Scientist: One residue of this site stands out: an aspartate on a target helix that the starting binder holds with two basic side chains, an arginine and a lysine. The target is a GyrI-like domain-containing protein from Azospirillum, and the binder is a 65-residue minibinder.
Target sequence: MPDVVLRDLPALRLTGFQHRGPYQQIGATFDRLMAWAGEHGLVGPQTRCFGVYYDNPRVVAPESLRAFAGLSLDSSAVPDGGAVTVDLPAGRHAVLTHKGPYAGLQATYLWFYDTWIPQSGEKPDPERPSYEEYLNNPRDLPPEEWLTHIAAPLR
Starting binder: SEEDRQTYADLAERYETLDRGIQAVEARLARAPSEDDRYILRLLEGFREEKREAMEALVEEVRAR

The two are predicted to dock like this:
């Protein structure tokens, strides 16, 4: 089970594309994001990549789920092509490191909310979304070595 | 099946989207060397190959039914 670290995380501004529908389909939105960013020369080794998940898939119908695929870019200008910005508020989070394939993330979230949260004395903050940062390039590593930070908002 | 056709169509669309991004990066690299553009190109080529592989696997699965 991953270690959980409590952090005050800074606000983030992300540039990218909204995703509506089953979260399993967000790969298409990330493909669009990466192609757009490549077209505009926006990606390098320092670029941070995020998925923001606004809804709980255990209670919201798949067709109504909201997410955002985005990059933390240095430029204040947003090139055209349909990309938008979103702001994530600063605040207290539980931070988890998930190592392994993305298919394993569901089990990590289930453990966190069903086991860790009840035993921790912490309370989730429903007014802020959870988000994931994808820390390494899946092209260069086998799936067992992929690292994802999960930032779960706490009150 | 209809689900198989839709899955293939979705993968093909993602492939074409990535291919357009690749072409743009390649055009830029042809005009000027850039390590960031080489990094982006490698990344996009990997994503495009994943879609090609997924499409090929789907065809083989359907043929085996």
């Amino acid at each position: 089970m991953p270690d959980v670290v409590l952090r005050d995380l800074p606000a983030l501004r992300l540039t990218g594309f909204q995703h509506r529908g089953p979260y399993q389909q967000i790969g298409a939105t990330f493909d669009r994001l990466m192609a757009w960013a490549g077209e505009h020369g926006l990606v390098g080794p320092q670029t941070r990549c995020f998925g923001v998940y606004y809804d709980n898939p255990r209670v919201v119908a798949p067709e109504s789920l909201r997410a955002f695929a985005g990059l933390s870019l240095d430029s204040s200008a947003v090139p055209d092509g349909g990309a938008v910005t979103v702001d994530l508020p600063a605040g207290r989070h539980a931070v988890l490191t998930h190592k392994g394939p993305y298919a394993g993330l569901q089990a990590t979230y289930l453990w966190f909310y069903d086991t860790w949260i009840p035993q921790s004395g912490e309370k989730p903050d429903p007014e802020r979304p959870s988000y994931e940062e994808y820390l390494n390039n899946p092209r260069d590593l086998p799936p067992e070595e992929w690292l994802t930070h999960i930032a779960a908002p706490l009150r | 099946s209809e689900e198989d056709r839709q899955t293939y169509a979705d993968l093909a669309e993602r492939y074409e989207t990535l291919d357009r991004g690749i072409q743009a990066v390649e055009a830029r690299l042809a005009r000027a060397p850039s390590e960031d553009d080489r990094y982006i190109l490698r990344l996009l080529e990997g994503f495009r190959e994943e879609k090609r592989e997924a499409m090929e696997a789907l065809v083989e699965e359907v043929r085996a039914r």
The aspartate is D31, and binder R14 and K51 reach it. What else is in contact?

Colleague: Two binder helices share the work. On helix 1, R14 also rests on target G27 and A28, L18 lies against D31, V25 meets G38, A24 meets E39, and the side chain of R28 hydrogen-bonds to the backbone of G38 and E39. On helix 2, D36 and Y39 cover the loop at V43, G44 and P45, I40 touches G38 and V43, L43 meets N137, L44 and F47 meet M34, and R42 forms a salt bridge with D140. All of this is computed, poses and verdicts alike: a structure prediction model's interface score settles each comparison, with no laboratory assay behind it, so real binding remains unknown.

Scientist: The first candidate has one mutation, E26R. E26 is on helix 1 and has no steady contact with the target. What does reversing its charge do?

Colleague: It is predicted to be advantageous, so E26R is carried forward in the new running best. R26 has no steady target contact either, so the contacts don't explain the gain.

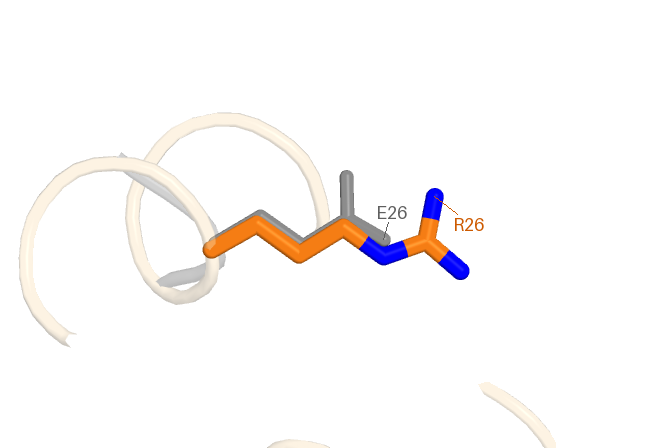
Close-up of E26R, with the old side chain in gray and the new one in orange; target residues are blue in these views, but none is close enough to be drawn here. Only one of the repeated predictions is pictured each time, with dashes for its possible hydrogen bonds; the text counts only contacts that most of the models share.

Scientist: The next candidate combines L18V, V25F and L44I. L18 lies against D31, V25 against G38, and L44 against M34. How do three reshaped hydrophobic side chains fare?

Colleague: The modelled interaction gets far weaker, and the running best stays. The model no longer settles on a reliable placement, so there are no new contacts to interpret. F25 is much bulkier than valine and may crowd G38, but the three mutations came together and none can be singled out.

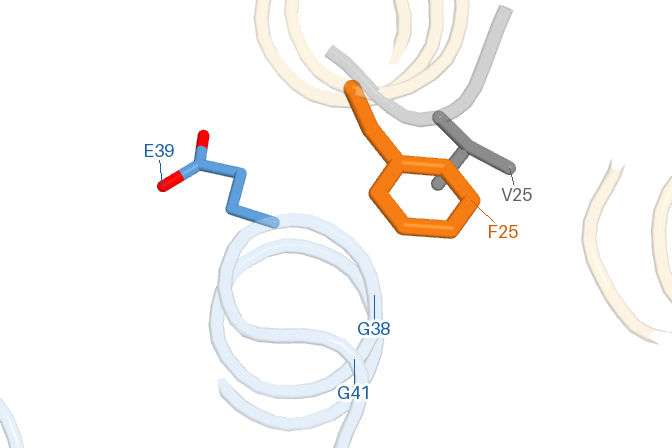
Close-up of V25F, laid onto the earlier design's pose, with target residues G38, E39 and G41.

Scientist: Now F47Y alone. F47 is on helix 2, against target M34. Does a hydroxyl matter there?

Colleague: It is predicted to be tolerated, with essentially no change, and the running best keeps F47. Y47 still rests on M34, though L43 loses its contact with N137. Tyrosine probably works because it keeps the aromatic ring.

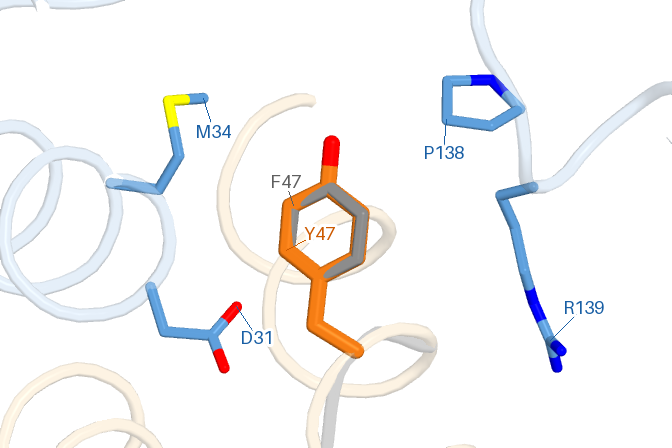
Close-up of F47Y with target residues D31, M34, P138 and R139.

Scientist: Another triple: R28E, D36E and E49T. R28 hydrogen-bonds to the backbone of G38 and E39, D36 rests on G44, and E49 has no steady contact. What happens?

Colleague: This candidate is predicted to bind much more weakly, and it is dropped. Again the model gives no dependable pose. A likely suspect is R28E, which puts a negative charge near target E39, but this candidate alone can't separate it from the other two.

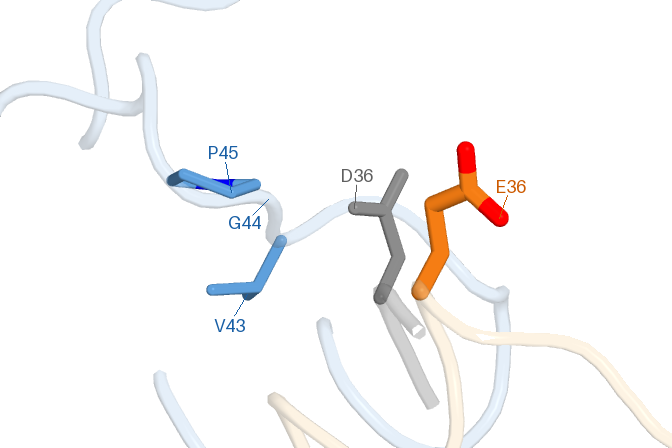
Close-up of D36E with target residues V43, G44 and P45.

Scientist: Back to the aspartate, with R14Q. R14 touches G27 and A28 and forms a salt bridge with D31. Can a neutral polar side chain stand in?

Colleague: Not according to the model: the mutation is predicted to be severely damaging, and R14 stays. Q14 keeps only A28, while L43 also lets go of N137. The probable reason is charge, since glutamine can't form a salt bridge with D31.

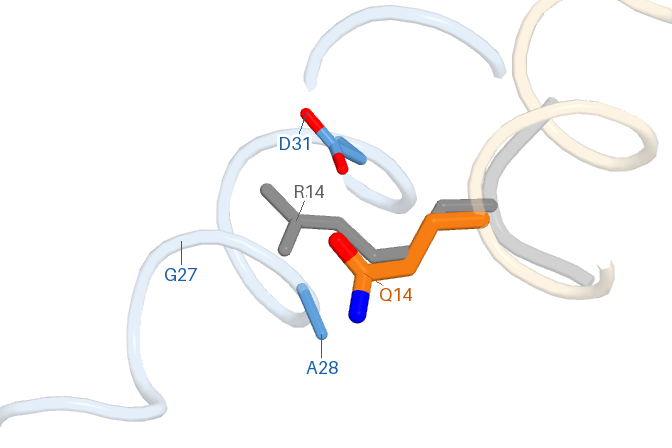
Close-up of R14Q with target residues G27, A28 and D31.

Scientist: I40F is the next candidate. I40 sits mid-interface on helix 2, touching G38 and V43. What does a large aromatic ring do in its place?

Colleague: F40 touches more of the target, yet the modelled interaction gets much weaker, so I40 stays. The ring reaches M34 and A37 as well as G38 and V43, but Y39 loses V43 and L43 loses N137. Perhaps the extra bulk pushes neighbouring side chains out of place.

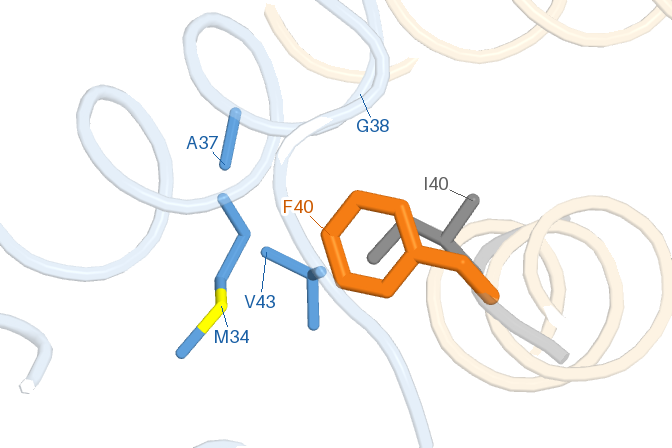
Close-up of I40F with target residues M34, A37, G38 and V43.

Scientist: Next, two conservative mutations on helix 1, V25I and R28K. V25 lies against G38, and R28 holds the backbone of G38 and E39. Is similar chemistry enough?

Colleague: Together they are predicted to be strongly damaging, and neither is kept. No trustworthy pose emerges. Lysine keeps the positive charge but has fewer hydrogen-bonding groups than arginine, which may matter here; still, the pair doesn't show which mutation does the harm.

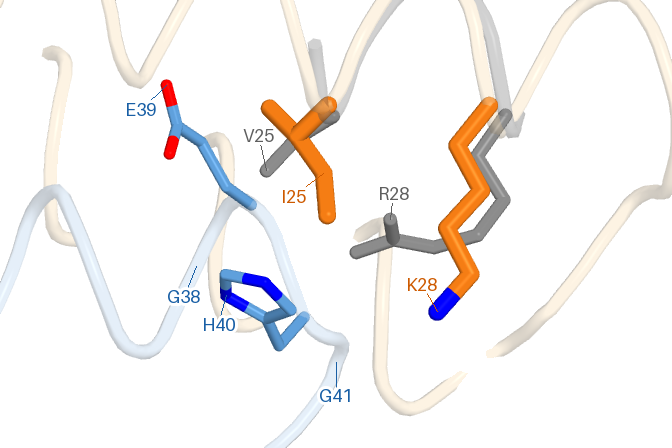
Close-up of V25I and R28K with target residues G38, E39, H40 and G41.

Scientist: Then R28E by itself, with the same starting contacts at G38 and E39. What does it show?

Colleague: On its own it is predicted to weaken binding greatly, and R28 remains. The pose is unreliable once more. Repulsion from target E39 is a plausible cause. This also means R28E is enough to account for the collapse of the earlier triple with D36E and E49T, whatever those two contribute.

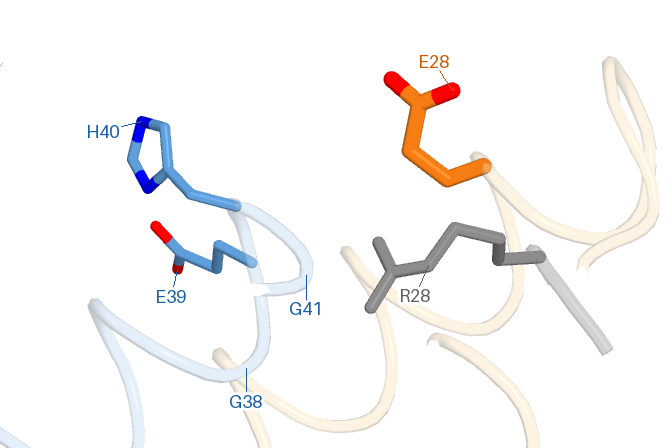
Close-up of R28E with target residues G38, E39, H40 and G41.

Scientist: This candidate pairs I40M with R42E. I40 touches G38 and V43, while R42 forms a salt bridge with D140. How does the pair do?

Colleague: It is predicted to bind more weakly, though the drop is smaller than for I40F, and the running best is unchanged. M40 spreads over M34, A37, G38 and V43, while E42 merely grazes R139. Losing the D140 salt bridge probably hurts, but the share due to each mutation is unresolved.

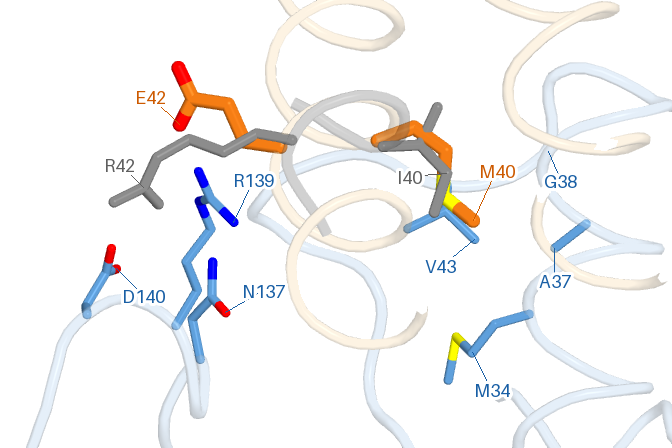
Close-up of I40M and R42E with target residues M34, A37, G38, V43, N137, R139 and D140.

Scientist: What about K51R? K51 is the second basic residue at D31, reaching it from helix 2 through a salt bridge.

Colleague: No real change: the mutation is predicted to be tolerated, and K51 stays in the running best. R51 makes the same salt bridge, and E50 gains one with target R139. Equal charge likely explains why the two side chains are interchangeable.

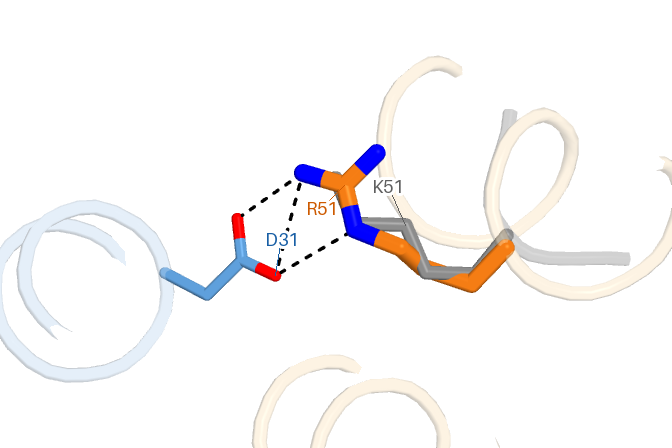
Close-up of K51R with target residue D31.

Scientist: Now I40A, F47Y and E50Q together. I40 touches G38 and V43, F47 rests on M34, and E50 has no steady contact.

Colleague: The trio is predicted to be advantageous, so all three mutations join E26R in the new running best. A40 keeps V43 but gives up G38, Y47 stays on M34, and Q50 lightly touches P138. R28 trades its hydrogen bonds for contact with G41, and L43 loses N137. F47Y made no difference alone, so I40A, E50Q or the combination seems responsible; perhaps the smaller alanine relieves crowding.

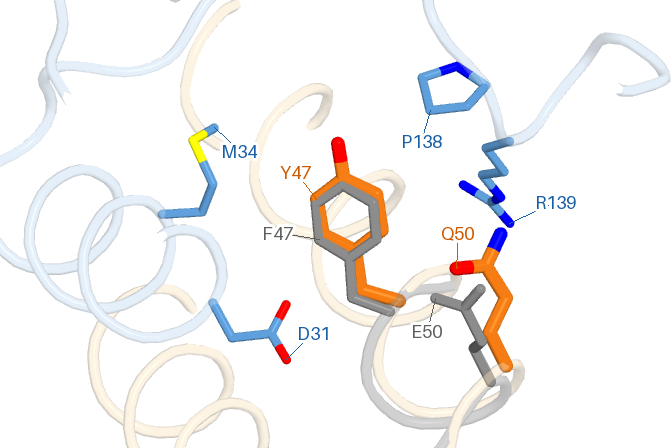
Close-up of F47Y and E50Q with target residues D31, M34, P138 and R139.

Scientist: Next is D36N. D36 lies near the start of helix 2, against G44. Is its negative charge needed?

Colleague: Apparently not. The mutation is predicted to be tolerated, about level with the running best, which keeps D36. N36 rests on G44 just as before. The two side chains are nearly the same size, which probably matters more here than charge.

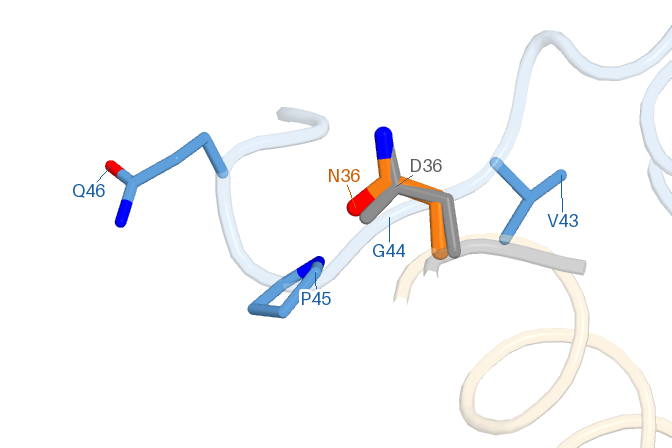
Close-up of D36N with target residues V43, G44, P45 and Q46.

Scientist: Another triple: R14Q, Y39W and L44M. R14 touches G27 and A28 and pairs with D31, Y39 covers V43, G44 and P45, and L44 meets M34.

Colleague: Predicted binding weakens drastically, and nothing is carried forward. W39 keeps its loop contacts and adds N137, but Q14 retains only A28, M44 shifts from M34 to A35, and R28 loses G41. The lost charge at position 14 is a likely contributor, since R14Q alone was also strongly damaging; Y39W and L44M remain unjudged.

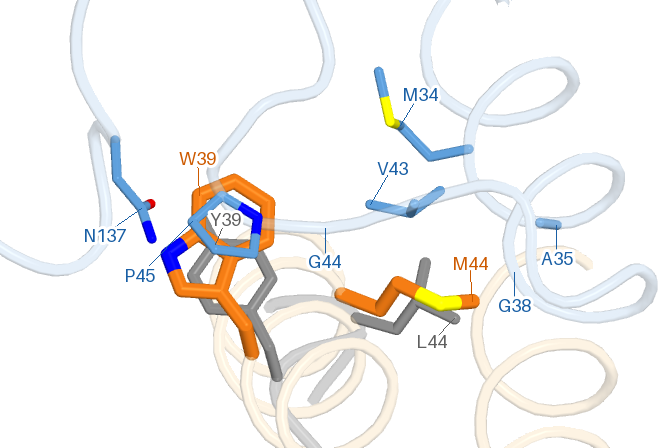
Close-up of Y39W and L44M with target residues M34, A35, G38, V43, G44, P45 and N137.

Scientist: L58F is further along helix 2, where L58 has no steady contact with the target. Does a larger side chain reach it?

Colleague: No, F58 makes no steady contact either, and the mutation is predicted to be tolerated, with no clear shift. L58 stays. Elsewhere R42 gains contact with R139 while K51 loses its salt bridge with D31. Distance from the target probably explains the small effect.

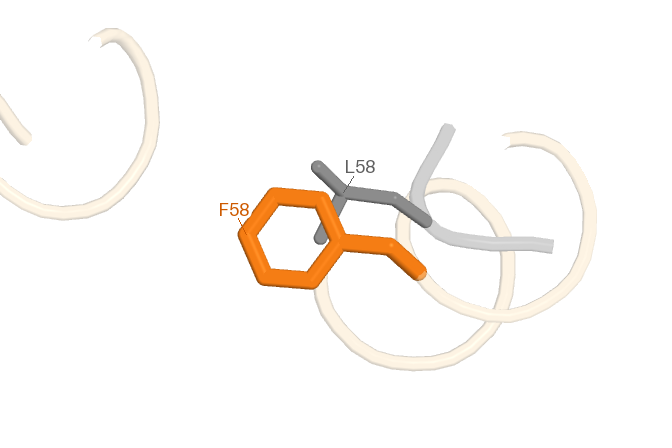
Close-up of L58F, with no target residue close enough to be drawn.

Scientist: Now R42E alone. In the running best, the backbone of R42 hydrogen-bonds to R139, and its side chain sits near that residue's like charge. Does a negative side chain suit the spot better?

Colleague: Surprisingly, it is predicted to be damaging, and R42 stays. E42 keeps the backbone hydrogen bond and rests against R139, but R28 loses G41. One possible reason is that acidic D140 is next door and would repel glutamate.

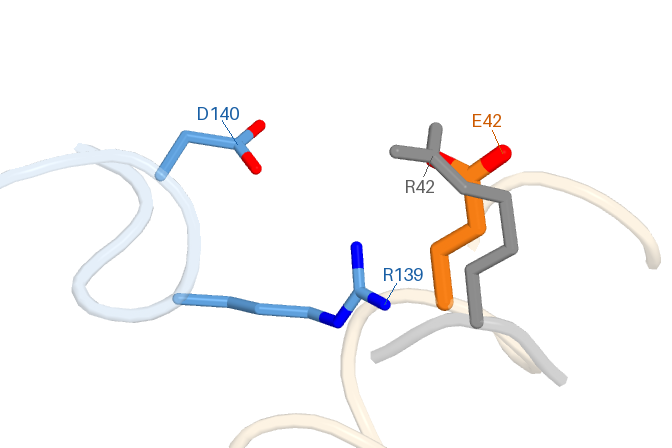
Close-up of R42E with target residues R139 and D140.

Scientist: The next candidate carries I22V on helix 1 and A64S near the end of helix 2. Neither I22 nor A64 has steady contact with the target.

Colleague: The pair is predicted to bind more tightly, and both mutations enter the running best. V22 and S64 still make no steady contact. T17 now lies against D31, while the K51 salt bridge there disappears. Those changes don't clearly explain the gain, and the two mutations aren't separated.

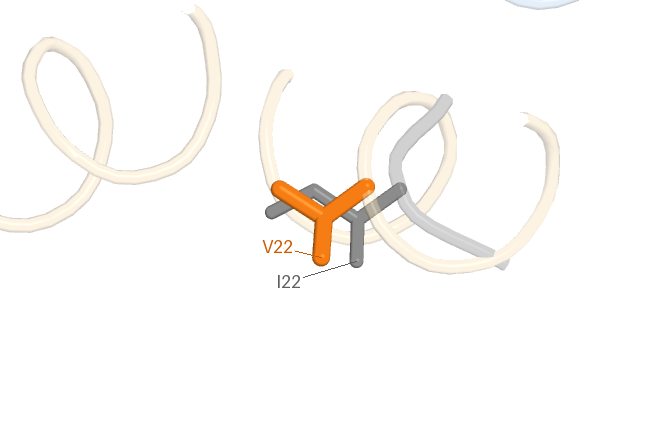
Close-up of I22V, with no target residue close enough to be drawn.

Scientist: So which design finishes as the overall best?

Colleague: This last one, with E26R, I22V, I40A, F47Y, E50Q and A64S. It is predicted to bind far more tightly than the starting design, with a confident modelled interface.
Final binder: SEEDRQTYADLAERYETLDRGVQAVRARLARAPSEDDRYALRLLEGYREQKREAMEALVEEVRSR

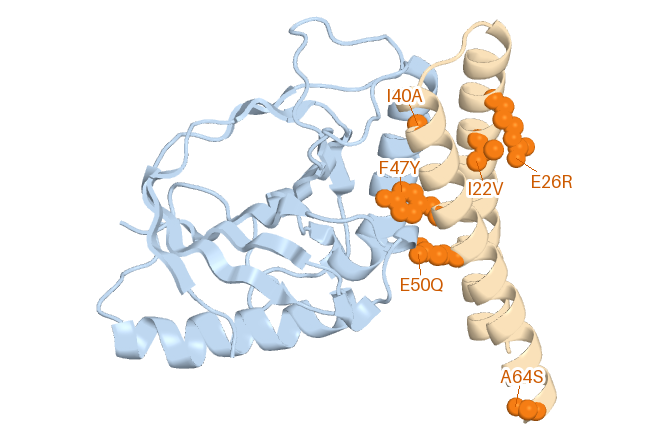
The whole final complex, with the target in pale blue, the binder in pale orange and the side chains that differ from the start as orange spheres.

Scientist: What does this target want from a binder?

Colleague: The predictions favor arginine at position 14, where it pairs with D31 and rests on G27 and A28; neutral glutamine fails there. They also favor arginine at 28, beside G38, E39 and G41. Glutamate is strongly damaging there, and lysine is doubtful because it was tried only with V25I. At 42, keep arginine near D140 and avoid glutamate.

Scientist: And the less polar contacts?

Colleague: Position 40 seems to want a small side chain against V43. Phenylalanine is damaging alone, while the evidence for alanine and against methionine comes from combinations. Position 47 takes either aromatic, phenylalanine or tyrosine, against M34. Y39 on the V43, G44 and P45 loop, L43 at N137, and L18, V25 and L44 are sensible to keep, though no replacement at any of them was tested alone.

Scientist: Where is there freedom?

Colleague: Position 36 accepts aspartate or asparagine against G44, and 51 accepts lysine or arginine; its salt bridge with D31 is even absent from the final model. Positions away from the target deserve attention too: E26R helps alone, and I22V with A64S helps as a pair, for reasons the contacts leave open. Above all, more contact isn't automatically better, as I40F shows.